# Mutations in an antibody Fv directed at a Burkholderiaceae N-acetyltransferase domain-containing protein

The target is an N-acetyltransferase domain-containing protein from Burkholderiaceae.

Target sequence: MRVLVFKDRCDRVIQIELDVDCTRAVAYHHGEPVGELGIEIDASGADGSASLANLFVEPAYRRSGIAHTMLTYASREIGHSINVDRPSSHGSPEFESLCRCLAVEGAVIFN

Starting Fv, numbered sequentially along each chain: VH: QVQLTESGPGLVAPSQSLSITCTVSGFSLSEYIVHWVRQPPGKGLEWLVVIEYDGEQDYNSALKSRLSISKDNSKSQVFLKMNSLQTDDTAMYYCARKSGLAYWGQGTTLTVSS VL: DIELTQSPATLSVTPGDSVSLSCRASQSINGMLHWYQQKSHESPRLLIKYASRLESGIPSRFSGSGSGTDFTLSINSVETEDFGMYFCQQAYEYPFTFGGGTKLEIK

Backbone model:
Amino acid sequence: MRVLVFKDRCDRVIQIELDVDCTRAVAYHHGEPVGELGIEIDASGADGSASLANLFVEPAYRRSGIAHTMLTYASREIGHSINVDRPSSHGSPEFESLCRCLAVEGAVIFN
Amino acid sequence: QVQLTESGPGLVAPSQSLSITCTVSGFSLSEYIVHWVRQPPGKGLEWLVVIEYDGEQDYNSALKSRLSISKDNSKSQVFLKMNSLQTDDTAMYYCARKSGLAYWGQGTTLTVSS
Amino acid sequence: DIELTQSPATLSVTPGDSVSLSCRASQSINGMLHWYQQKSHESPRLLIKYASRLESGIPSRFSGSGSGTDFTLSINSVETEDFGMYFCQQAYEYPFTFGGGTKLEIK
């Protein structure tokens, strides 16, 4: 279990727990889950190929940097950018803006 | 120990206004989100409104014109107001905290009757 | 608004039976669905959050599954204290919405 602790934009102390395989991260506030990231690793394809499987953050915790931090942390621990499929995208302007920002930073690849 | 307690008028005549108070303890209203939910007798749950930790508010679409919510962080109180009450507003009114709504008050009954 | 449709409206079972309750969303809500139990004259009790995460203190015979639009609450070997109402609730976007409920009753 890998752990990152940070303050979000609303000054809340958030703990992200990433599993050893880097396939699931959960964000906690006061020990309660407030968001989750799922990643699929394709061991049979290109080395370290990683794709976004799911991402959600509770409405009260959105736009505070939690989703950005989960994806950045996971990408760094995997050692690769995380692929995001446009046909499977969740369609919100906020999600697209997040992915563009992360793509500039190298944490995400839009396919 | 997290606790929420609703208090309200019990019986109200039609066309009048409702004011219900949720008093909380064991957490700060500046850090947590409080929701209001109602349940008519023998029926399902209907989400009404949320006040976020920073005071932002979101409302049930059908009831938005009649609802308002506010809070007083220093008194640990959240206030629900509903205008233009009708008999179909008769319900148990609950306040609840946190994603997943893990902490609920015991509820307060509102009856709207002549 | 996101509509949640629960089925069946009523399940009549004998203690020891295993049951599944369905909740279907009108659009994808990812995994942001919660399940509640409510017994007569009580406040709702959170059982499952985020489709499959069992709340602390809830017996392991309860489990949840699903993502997207189709979700299931399962009770393995129903006990007499399990009879009551079950509601699903989406937490994906405001306004939050509840399903109409499933009544679990003794046969």
């Amino acid at each position: 279990m890998r752990v990152l602790v940070f303050k979000d934009r609303c000054d809340r102390v958030i703990q992200i727990e990433l599993d050893v395989d880097c396939t699931r991260a959960v964000a906690y506030h006061h020990g309660e889950p407030v968001g989750e990231l799922g990643i699929e690793i394709d061991a049979s394809g290109a080395d370290g190929s990683a794709s976004l499987a799911n991402l959600f953050v509770e409405p009260a915790y959105r736009r505070s940097g939690i989703a950005h931090t989960m994806l950045t942390y996971a990408s760094r621990e995997i050692g690769h950018s995380i692929n995001v499929d446009r046909p499977s995208s969740h369609g919100s302007p906020e999600f697209e803006s997040l992915c563009r920002c992360l793509a500039v930073e190298g944490a995400v690849i839009f396919n | 120990q997290v606790q929420l307690t609703e208090s309200g008028p019990g019986l109200v005549a039609p066309s009048q206004s409702l004011s219900i108070t949720c008093t909380v303890s064991g957490f700060s209203l500046s850090e947590y989100i409080v929701h209001w939910v109602r349940q008519p007798p023998g029926k399902g749950l209907e989400w009404l409104v949320v006040i976020e930790y920073d005071g932002e508010q979101d409302y049930n679409s059908a009831l938005k014109s009649r609802l308002s919510i506010s809070k007083d962080n220093s008194k640990s109180q959240v206030f629900l107001k509903m205008n233009s009450l009708q008999t179909d507003d008769t319900a148990m009114y609950y306040c609840a905290r946190k994603s997943g709504l893990a902490y609920w008050g015991q509820g307060t009954t509102l009856t709207v009757s002549s | 608004d996101i509509e949640l449709t629960q089925s069946p409206a009523t399940l009549s079972v004998t203690p020891g039976d295993s049951v599944s309750l369905s909740c279907r969303a009108s659009q994808s809500i990812n995994g942001m669905l919660h399940w509640y139990q409510q017994k007569s004259h009580e406040s709702p009790r959170l059982l499952i959050k985020y489709a499959s995460r069992l709340e602390s203190g809830i017996p392991s015979r309860f489990s949840g599954s699903g993502s997207g639009t189709d979700f299931t609450l399962s009770i393995n070997s129903v006990e007499t204290e399990d009879f009551g109402m079950y509601f699903c609730q989406q937490a994906y976007e405001y306004p939050f919405t509840f399903g109409g409920g499933t009544k679990l009753e003794i046969k």

All structures and mutational effects described here come from computational prediction and assessment of the interface, and none is measured.

## Heavy-chain S30T and Y32H

The first variant changes two CDR-H1 residues. Heavy-chain Ser30 makes no lasting contact with the target, while Tyr32 rests against the target's loop residue His30. Together the mutations are predicted to be advantageous, and both are carried forward.

Thr30 remains out of contact and His32 takes over the packing against target His30, while heavy-chain Ser99 ceases to pack against target Glu58. A smaller ring may fit better beside this loop, but the contacts do not explain the gain or show which mutation supplies it.

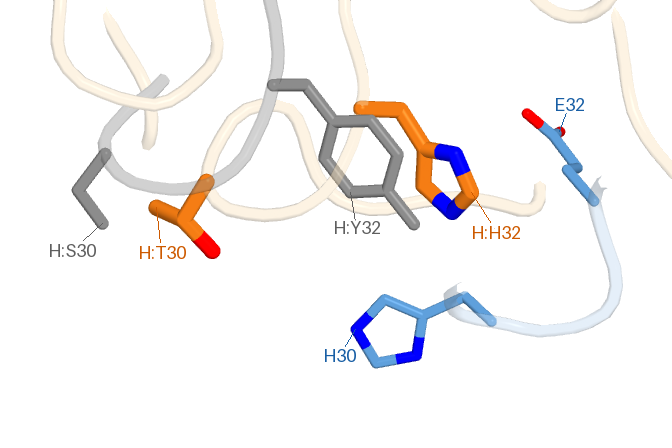
Heavy-chain Y32H and S30T with target His30 and Glu32, with old side chains in gray, new ones in orange and target residues in blue. Here and below, any dashes link polar atoms that lie close in one sampled model; the text goes by what most predictions agree on, which may be fewer bonds.

## Heavy-chain S99R and light-chain Y50N

Heavy-chain Ser99, in CDR-H3, now lies against target Glu32. Light-chain Tyr50, in CDR-L2, contacts target Pro33, Phe56 and Glu58, and hydrogen-bonds to Glu58 and the Pro33 backbone. With both replaced, predicted affinity falls sharply, and the pair is discarded.

The variant cannot be placed reliably on the target. Loss of the tyrosine is a plausible cause, since asparagine has neither its reach nor its aromatic surface, although this pair alone cannot separate the two effects.

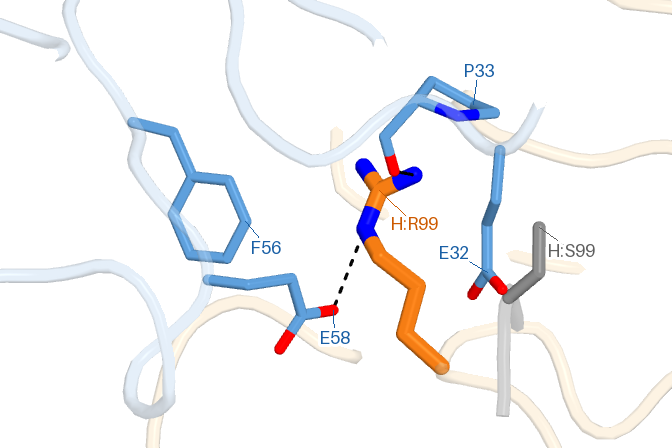
Heavy-chain S99R with target Glu32, Pro33, Phe56 and Glu58.

## Light-chain R53S

Light-chain Arg53, also in CDR-L2, hydrogen-bonds to target Tyr28 but sits near the like charge of target Arg24. Replacing it with serine is expected to hurt, so arginine stays.

Ser53 has no stable partner. Light-chain Lys49 also loses its packing with target Pro33, and Tyr50 its packing with target Phe56. Relief from repulsion apparently does not compensate for a side chain that leaves the target and lets its neighbors loosen.

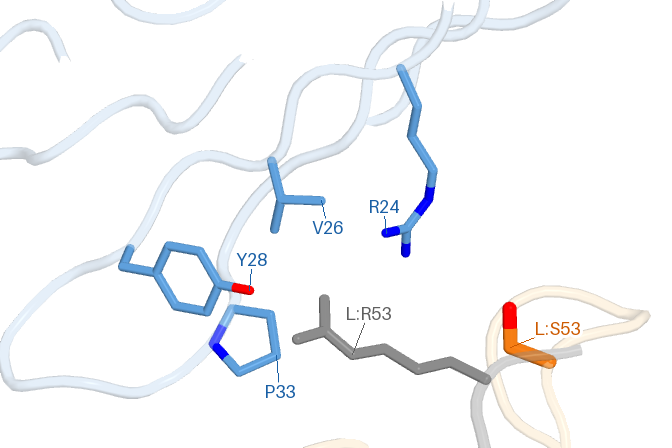
Light-chain R53S with target Arg24, Val26, Tyr28 and Pro33.

## Light-chain M32L

Light-chain Met32, in CDR-L1, extends across target Phe56, Val57 and Glu58. Predicted affinity rises with leucine, and this variant becomes the best design so far.

Leu32 packs only against Phe56, so the gain does not come from wider contact. A branched, less flexible hydrophobic side chain may sit more neatly against the aromatic ring while leaving room around the acidic Glu58.

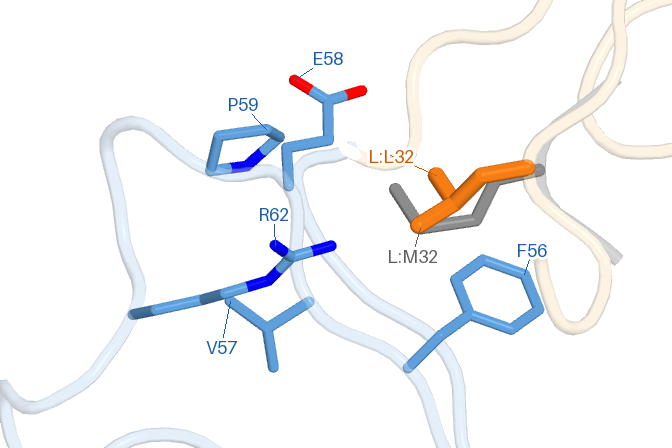
Light-chain M32L with target Phe56, Val57, Glu58, Pro59 and Arg62.

## Heavy-chain S99N and light-chain Y94D

At this stage heavy-chain Ser99 only grazes target Glu58. Light-chain Tyr94, in CDR-L3, lies against target Pro59, in a short helix. The double mutation is predicted to be severely damaging and is not kept.

No dependable binding arrangement emerges. Aromatic rings pack well against proline, whereas aspartate would remove that surface and bring a negative charge toward target Glu58. This makes Y94D a reasonable suspect, but S99N may share the responsibility.

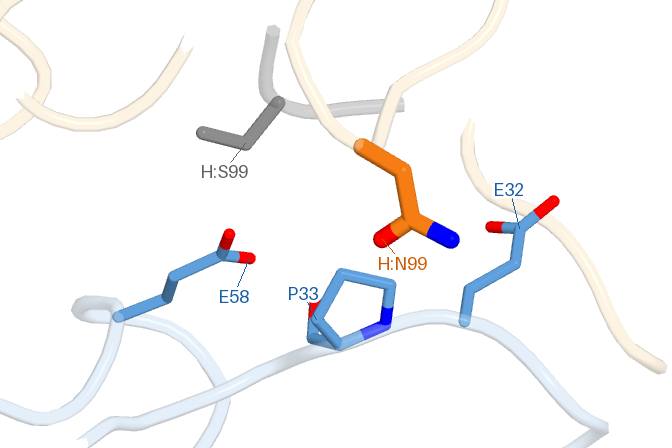
Heavy-chain S99N with target Glu32, Pro33 and Glu58, with the variant superimposed on the earlier design's pose.

## Light-chain G31R and Y92N

Light-chain Gly31, in CDR-L1, makes marginal contact with target Phe56, and Tyr92, in CDR-L3, hydrogen-bonds through its backbone to target Arg62. The combination is computed to be favorable, and both mutations join the best design so far.

Arg31 supplies a side chain that lies against Phe56, and Asn92 keeps the backbone bond to Arg62 while adding a side-chain bond. Light-chain Lys49 also gains a salt bridge to target Glu58 and a hydrogen bond to the target's Pro33 backbone. Arginine suits an aromatic neighbor and asparagine can accept a hydrogen bond from arginine, so either mutation, or both, could account for the improvement.

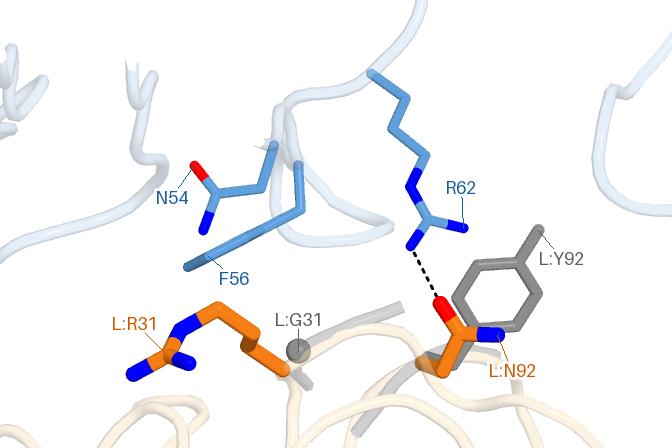
Light-chain Y92N and G31R with target Asn54, Phe56 and Arg62.

## Heavy-chain K98S

Heavy-chain Lys98, in CDR-H3, lies against target Glu32, although the salt bridge they form in the starting design is no longer evident. Predicted affinity is higher with serine, which is retained.

Ser98 has no persistent target contact, but its surroundings rearrange. Heavy-chain Ser99 gains a hydrogen bond to the target's Pro33 backbone. Light-chain Lys49 gives up its contacts with Pro33 and forms a salt bridge to target Glu32, while heavy-chain His32 loses its packing with target His30. Removing the long lysine probably lets other residues engage this strand more effectively.

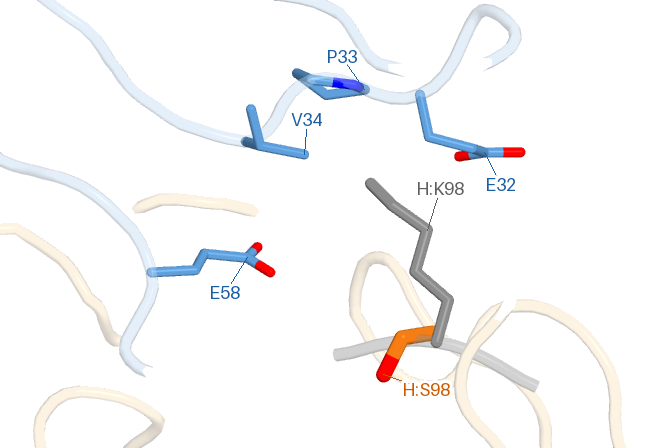
Heavy-chain K98S with target Glu32, Pro33, Val34 and Glu58.

## Heavy-chain I33A

Heavy-chain Ile33, in CDR-H1, lightly brushes Ala60 and Tyr61 on the target helix. Shortening it to alanine is computed to be unfavorable, and isoleucine is kept.

Ala33 does not reach the target, and heavy-chain Glu52 also loses its packing against target Ala60. Despite its slight contact, the isoleucine seems to fill space and support its neighbor against the helix.

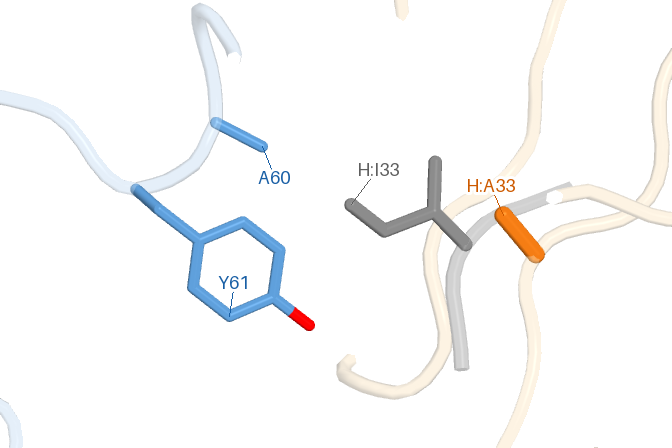
Heavy-chain I33A with target Ala60 and Tyr61.

## Light-chain A91G

Light-chain Ala91, in CDR-L3, has only a glancing contact with target Pro59. Glycine is predicted to be tolerated, but offers no clear gain and is not adopted.

Gly91 keeps the same marginal contact, which suggests that the alanine methyl group contributes little to the interface.

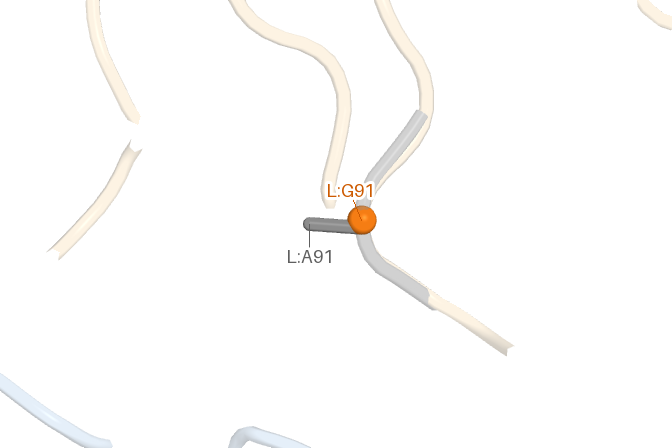
Light-chain A91G, with no target residue near enough to be drawn.

## Heavy-chain S99R

In the best design so far, heavy-chain Ser99 sits against target Glu32 and hydrogen-bonds to target Glu58 and the Pro33 backbone. With arginine introduced on its own, predicted affinity is essentially unchanged, and serine remains.

Arg99 instead lies along target Glu58 and Tyr61, hydrogen-bonding to the latter. Heavy-chain Glu31 gains a backbone hydrogen bond to target His30, and heavy-chain His32 engages target Glu32. In exchange, heavy-chain Glu52 loses target Ala60 and Tyr53 loses target Arg12, so gains and losses appear to cancel. This tolerance points toward Y50N as the damaging member of the earlier pair, although the surrounding sequence has since changed.

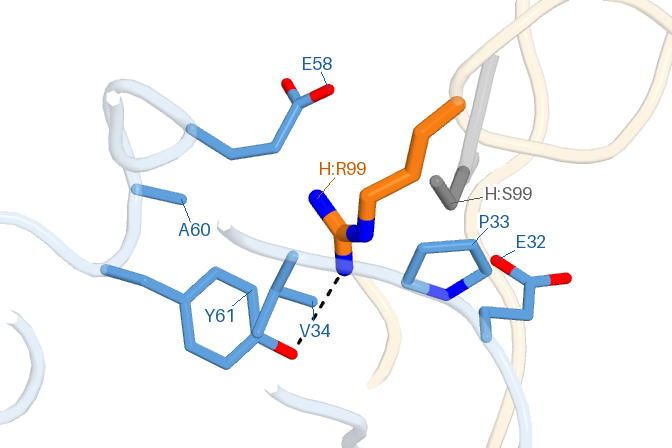
Heavy-chain S99R with target Glu32, Pro33, Val34, Glu58, Ala60 and Tyr61.

## Light-chain N30T

Light-chain Asn30, in CDR-L1, hydrogen-bonds to the backbone of target Leu55 and rests against Phe56. Threonine is expected neither to help nor to hurt appreciably, and is not carried forward.

Thr30 only skims these residues, but light-chain Tyr50 gains a hydrogen bond to the backbone of target Val34. The new bond may offset the one that is lost.

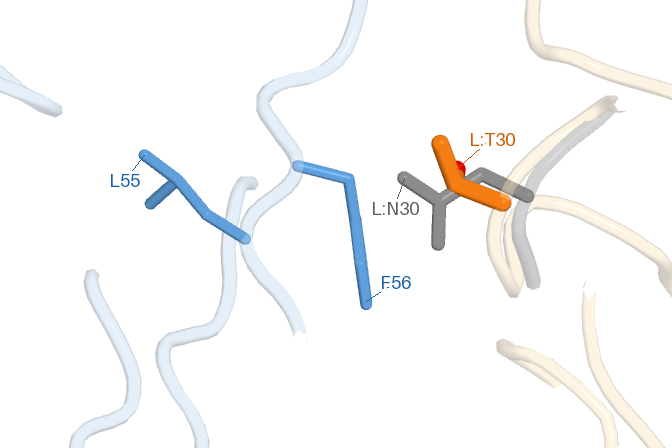
Light-chain N30T with target Leu55 and Phe56.

## Light-chain R53T

Light-chain Arg53 now packs against target Pro33, while still hydrogen-bonding to Tyr28 and lying near Arg24. Predicted affinity holds about level with threonine, so the design keeps arginine.

Thr53 gives up those contacts and hydrogen-bonds to target Arg24, turning a repulsive neighbor into a partner. Serine finds no such partner in the earlier background, which may explain the difference. The position seems to need some engagement with the target, but not necessarily a positive charge.

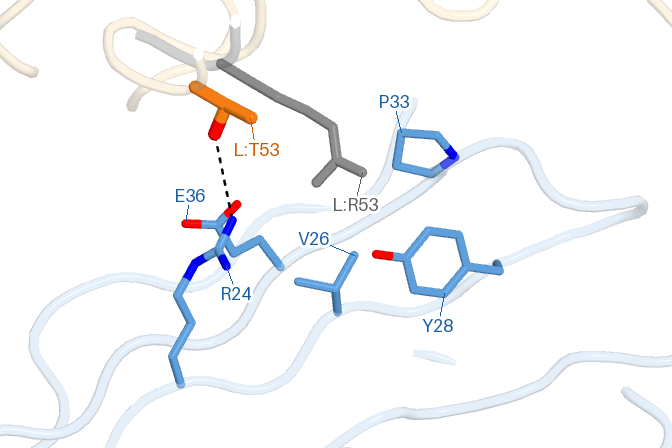
Light-chain R53T with target Arg24, Val26, Tyr28, Pro33 and Glu36.

## Heavy-chain G100F and light-chain N30T

Heavy-chain Gly100, in CDR-H3, lies just within reach of target Glu58, and light-chain Asn30 contacts target Phe56 and the Leu55 backbone. Predicted affinity is lower with both mutated, and neither change is kept.

Thr30 again makes only faint contact. Phe100 packs against target Pro33, and heavy-chain Ser98 gains a hydrogen bond to target Glu32. However, heavy-chain Ser99 loses its contacts with Glu32 and the Pro33 backbone, and the salt bridge from light-chain Lys49 to Glu32 disappears. Since N30T alone is tolerated in the same background, the phenylalanine is the likely cause, its bulk disrupting these polar interactions.

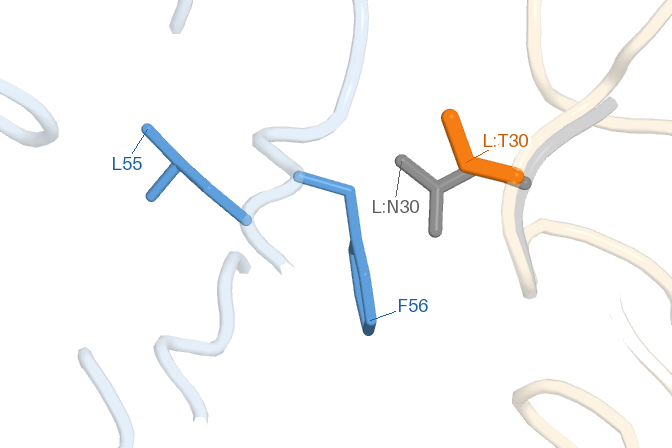
Light-chain N30T with target Leu55 and Phe56.

## Light-chain N30T and Y50R

This variant pairs the mutation of light-chain Asn30, beside target Leu55 and Phe56, with one at light-chain Tyr50, which still spans target Pro33, Phe56 and Glu58. The result is computed to be strongly unfavorable, and the variant is set aside.

The prediction no longer settles on a credible complex. The neutrality of N30T alone implicates Y50R. Arginine could in principle pair with Glu58, but probably cannot reproduce a flat ring that fits against both Pro33 and Phe56 while positioning a hydroxyl for hydrogen bonding.

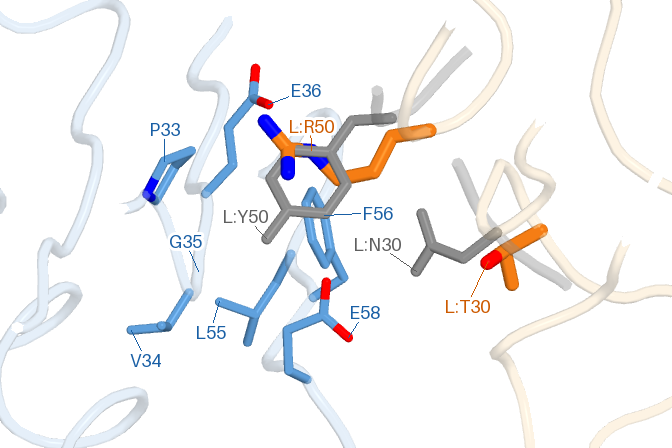
Light-chain Y50R and N30T with target Pro33, Val34, Gly35, Glu36, Leu55, Phe56 and Glu58.

## Heavy-chain Y53G

Heavy-chain Tyr53, in CDR-H2, lies against target Arg12 and hydrogen-bonds to it. Removing the side chain is predicted to be tolerated, with no clear advantage, and tyrosine is retained.

Gly53 is out of contact, but CDR-H1 engages more closely: heavy-chain Glu31 hydrogen-bonds to target His30, heavy-chain His32 packs against that same residue, and Ile33 meets target Tyr61. These gains may compensate, suggesting that the Arg12 contact is replaceable.

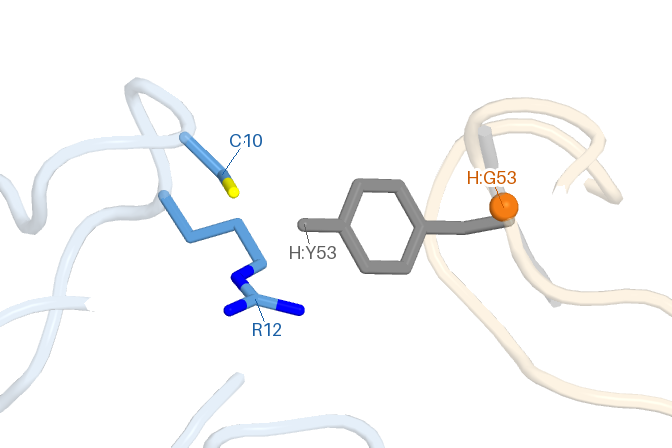
Heavy-chain Y53G with target Cys10 and Arg12.

## The resulting design and what the target favors

The best design overall carries heavy-chain S30T, Y32H and K98S and light-chain G31R, M32L and Y92N. Its predicted affinity is far higher than that of the starting Fv, and its interface is modelled with confidence.

Final sequences: VH: QVQLTESGPGLVAPSQSLSITCTVSGFSLTEHIVHWVRQPPGKGLEWLVVIEYDGEQDYNSALKSRLSISKDNSKSQVFLKMNSLQTDDTAMYYCARSSGLAYWGQGTTLTVSS VL: DIELTQSPATLSVTPGDSVSLSCRASQSINRLLHWYQQKSHESPRLLIKYASRLESGIPSRFSGSGSGTDFTLSINSVETEDFGMYFCQQANEYPFTFGGGTKLEIK

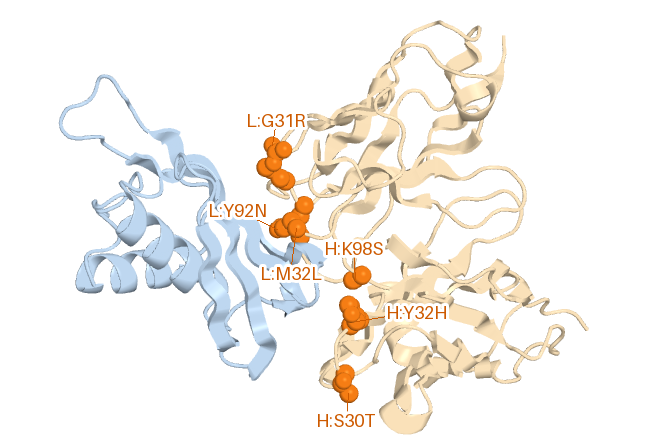
The whole final complex, with the target in pale blue, the Fv in pale orange and the side chains that differ from the start as orange spheres.

The predictions favor an interface centered on target Pro33, Phe56 and Glu58, held by a tyrosine at light-chain position 50 that provides both packing and hydrogen bonds. Target Phe56 is well served by leucine at light-chain 32. Arginine at light-chain 31 and asparagine at 92, favorable as a pair, add contacts with target Phe56 and Arg62. Along the target helix, the models support keeping light-chain Tyr94 and Phe96 against Pro59, and hydrophobic bulk at heavy-chain 33 near Ala60 and Tyr61.

Around target Glu32, the predictions favor small residues at heavy-chain 98 and 100, with salt bridges supplied by heavy-chain Arg97 and light-chain Lys49. Heavy-chain 99 accepts serine or arginine, and light-chain 53 accepts arginine or threonine, each of which finds a hydrogen-bond partner. Light-chain 30 and 91 and heavy-chain 53 also tolerate the substitutions tested.

The changes predicted to be worth avoiding are replacement of light-chain Tyr50, a bulky ring at heavy-chain 100, alanine at heavy-chain 33 and serine at light-chain 53. The combination of light-chain Asp94 with heavy-chain Asn99 is also strongly disfavored, although their separate effects remain unresolved.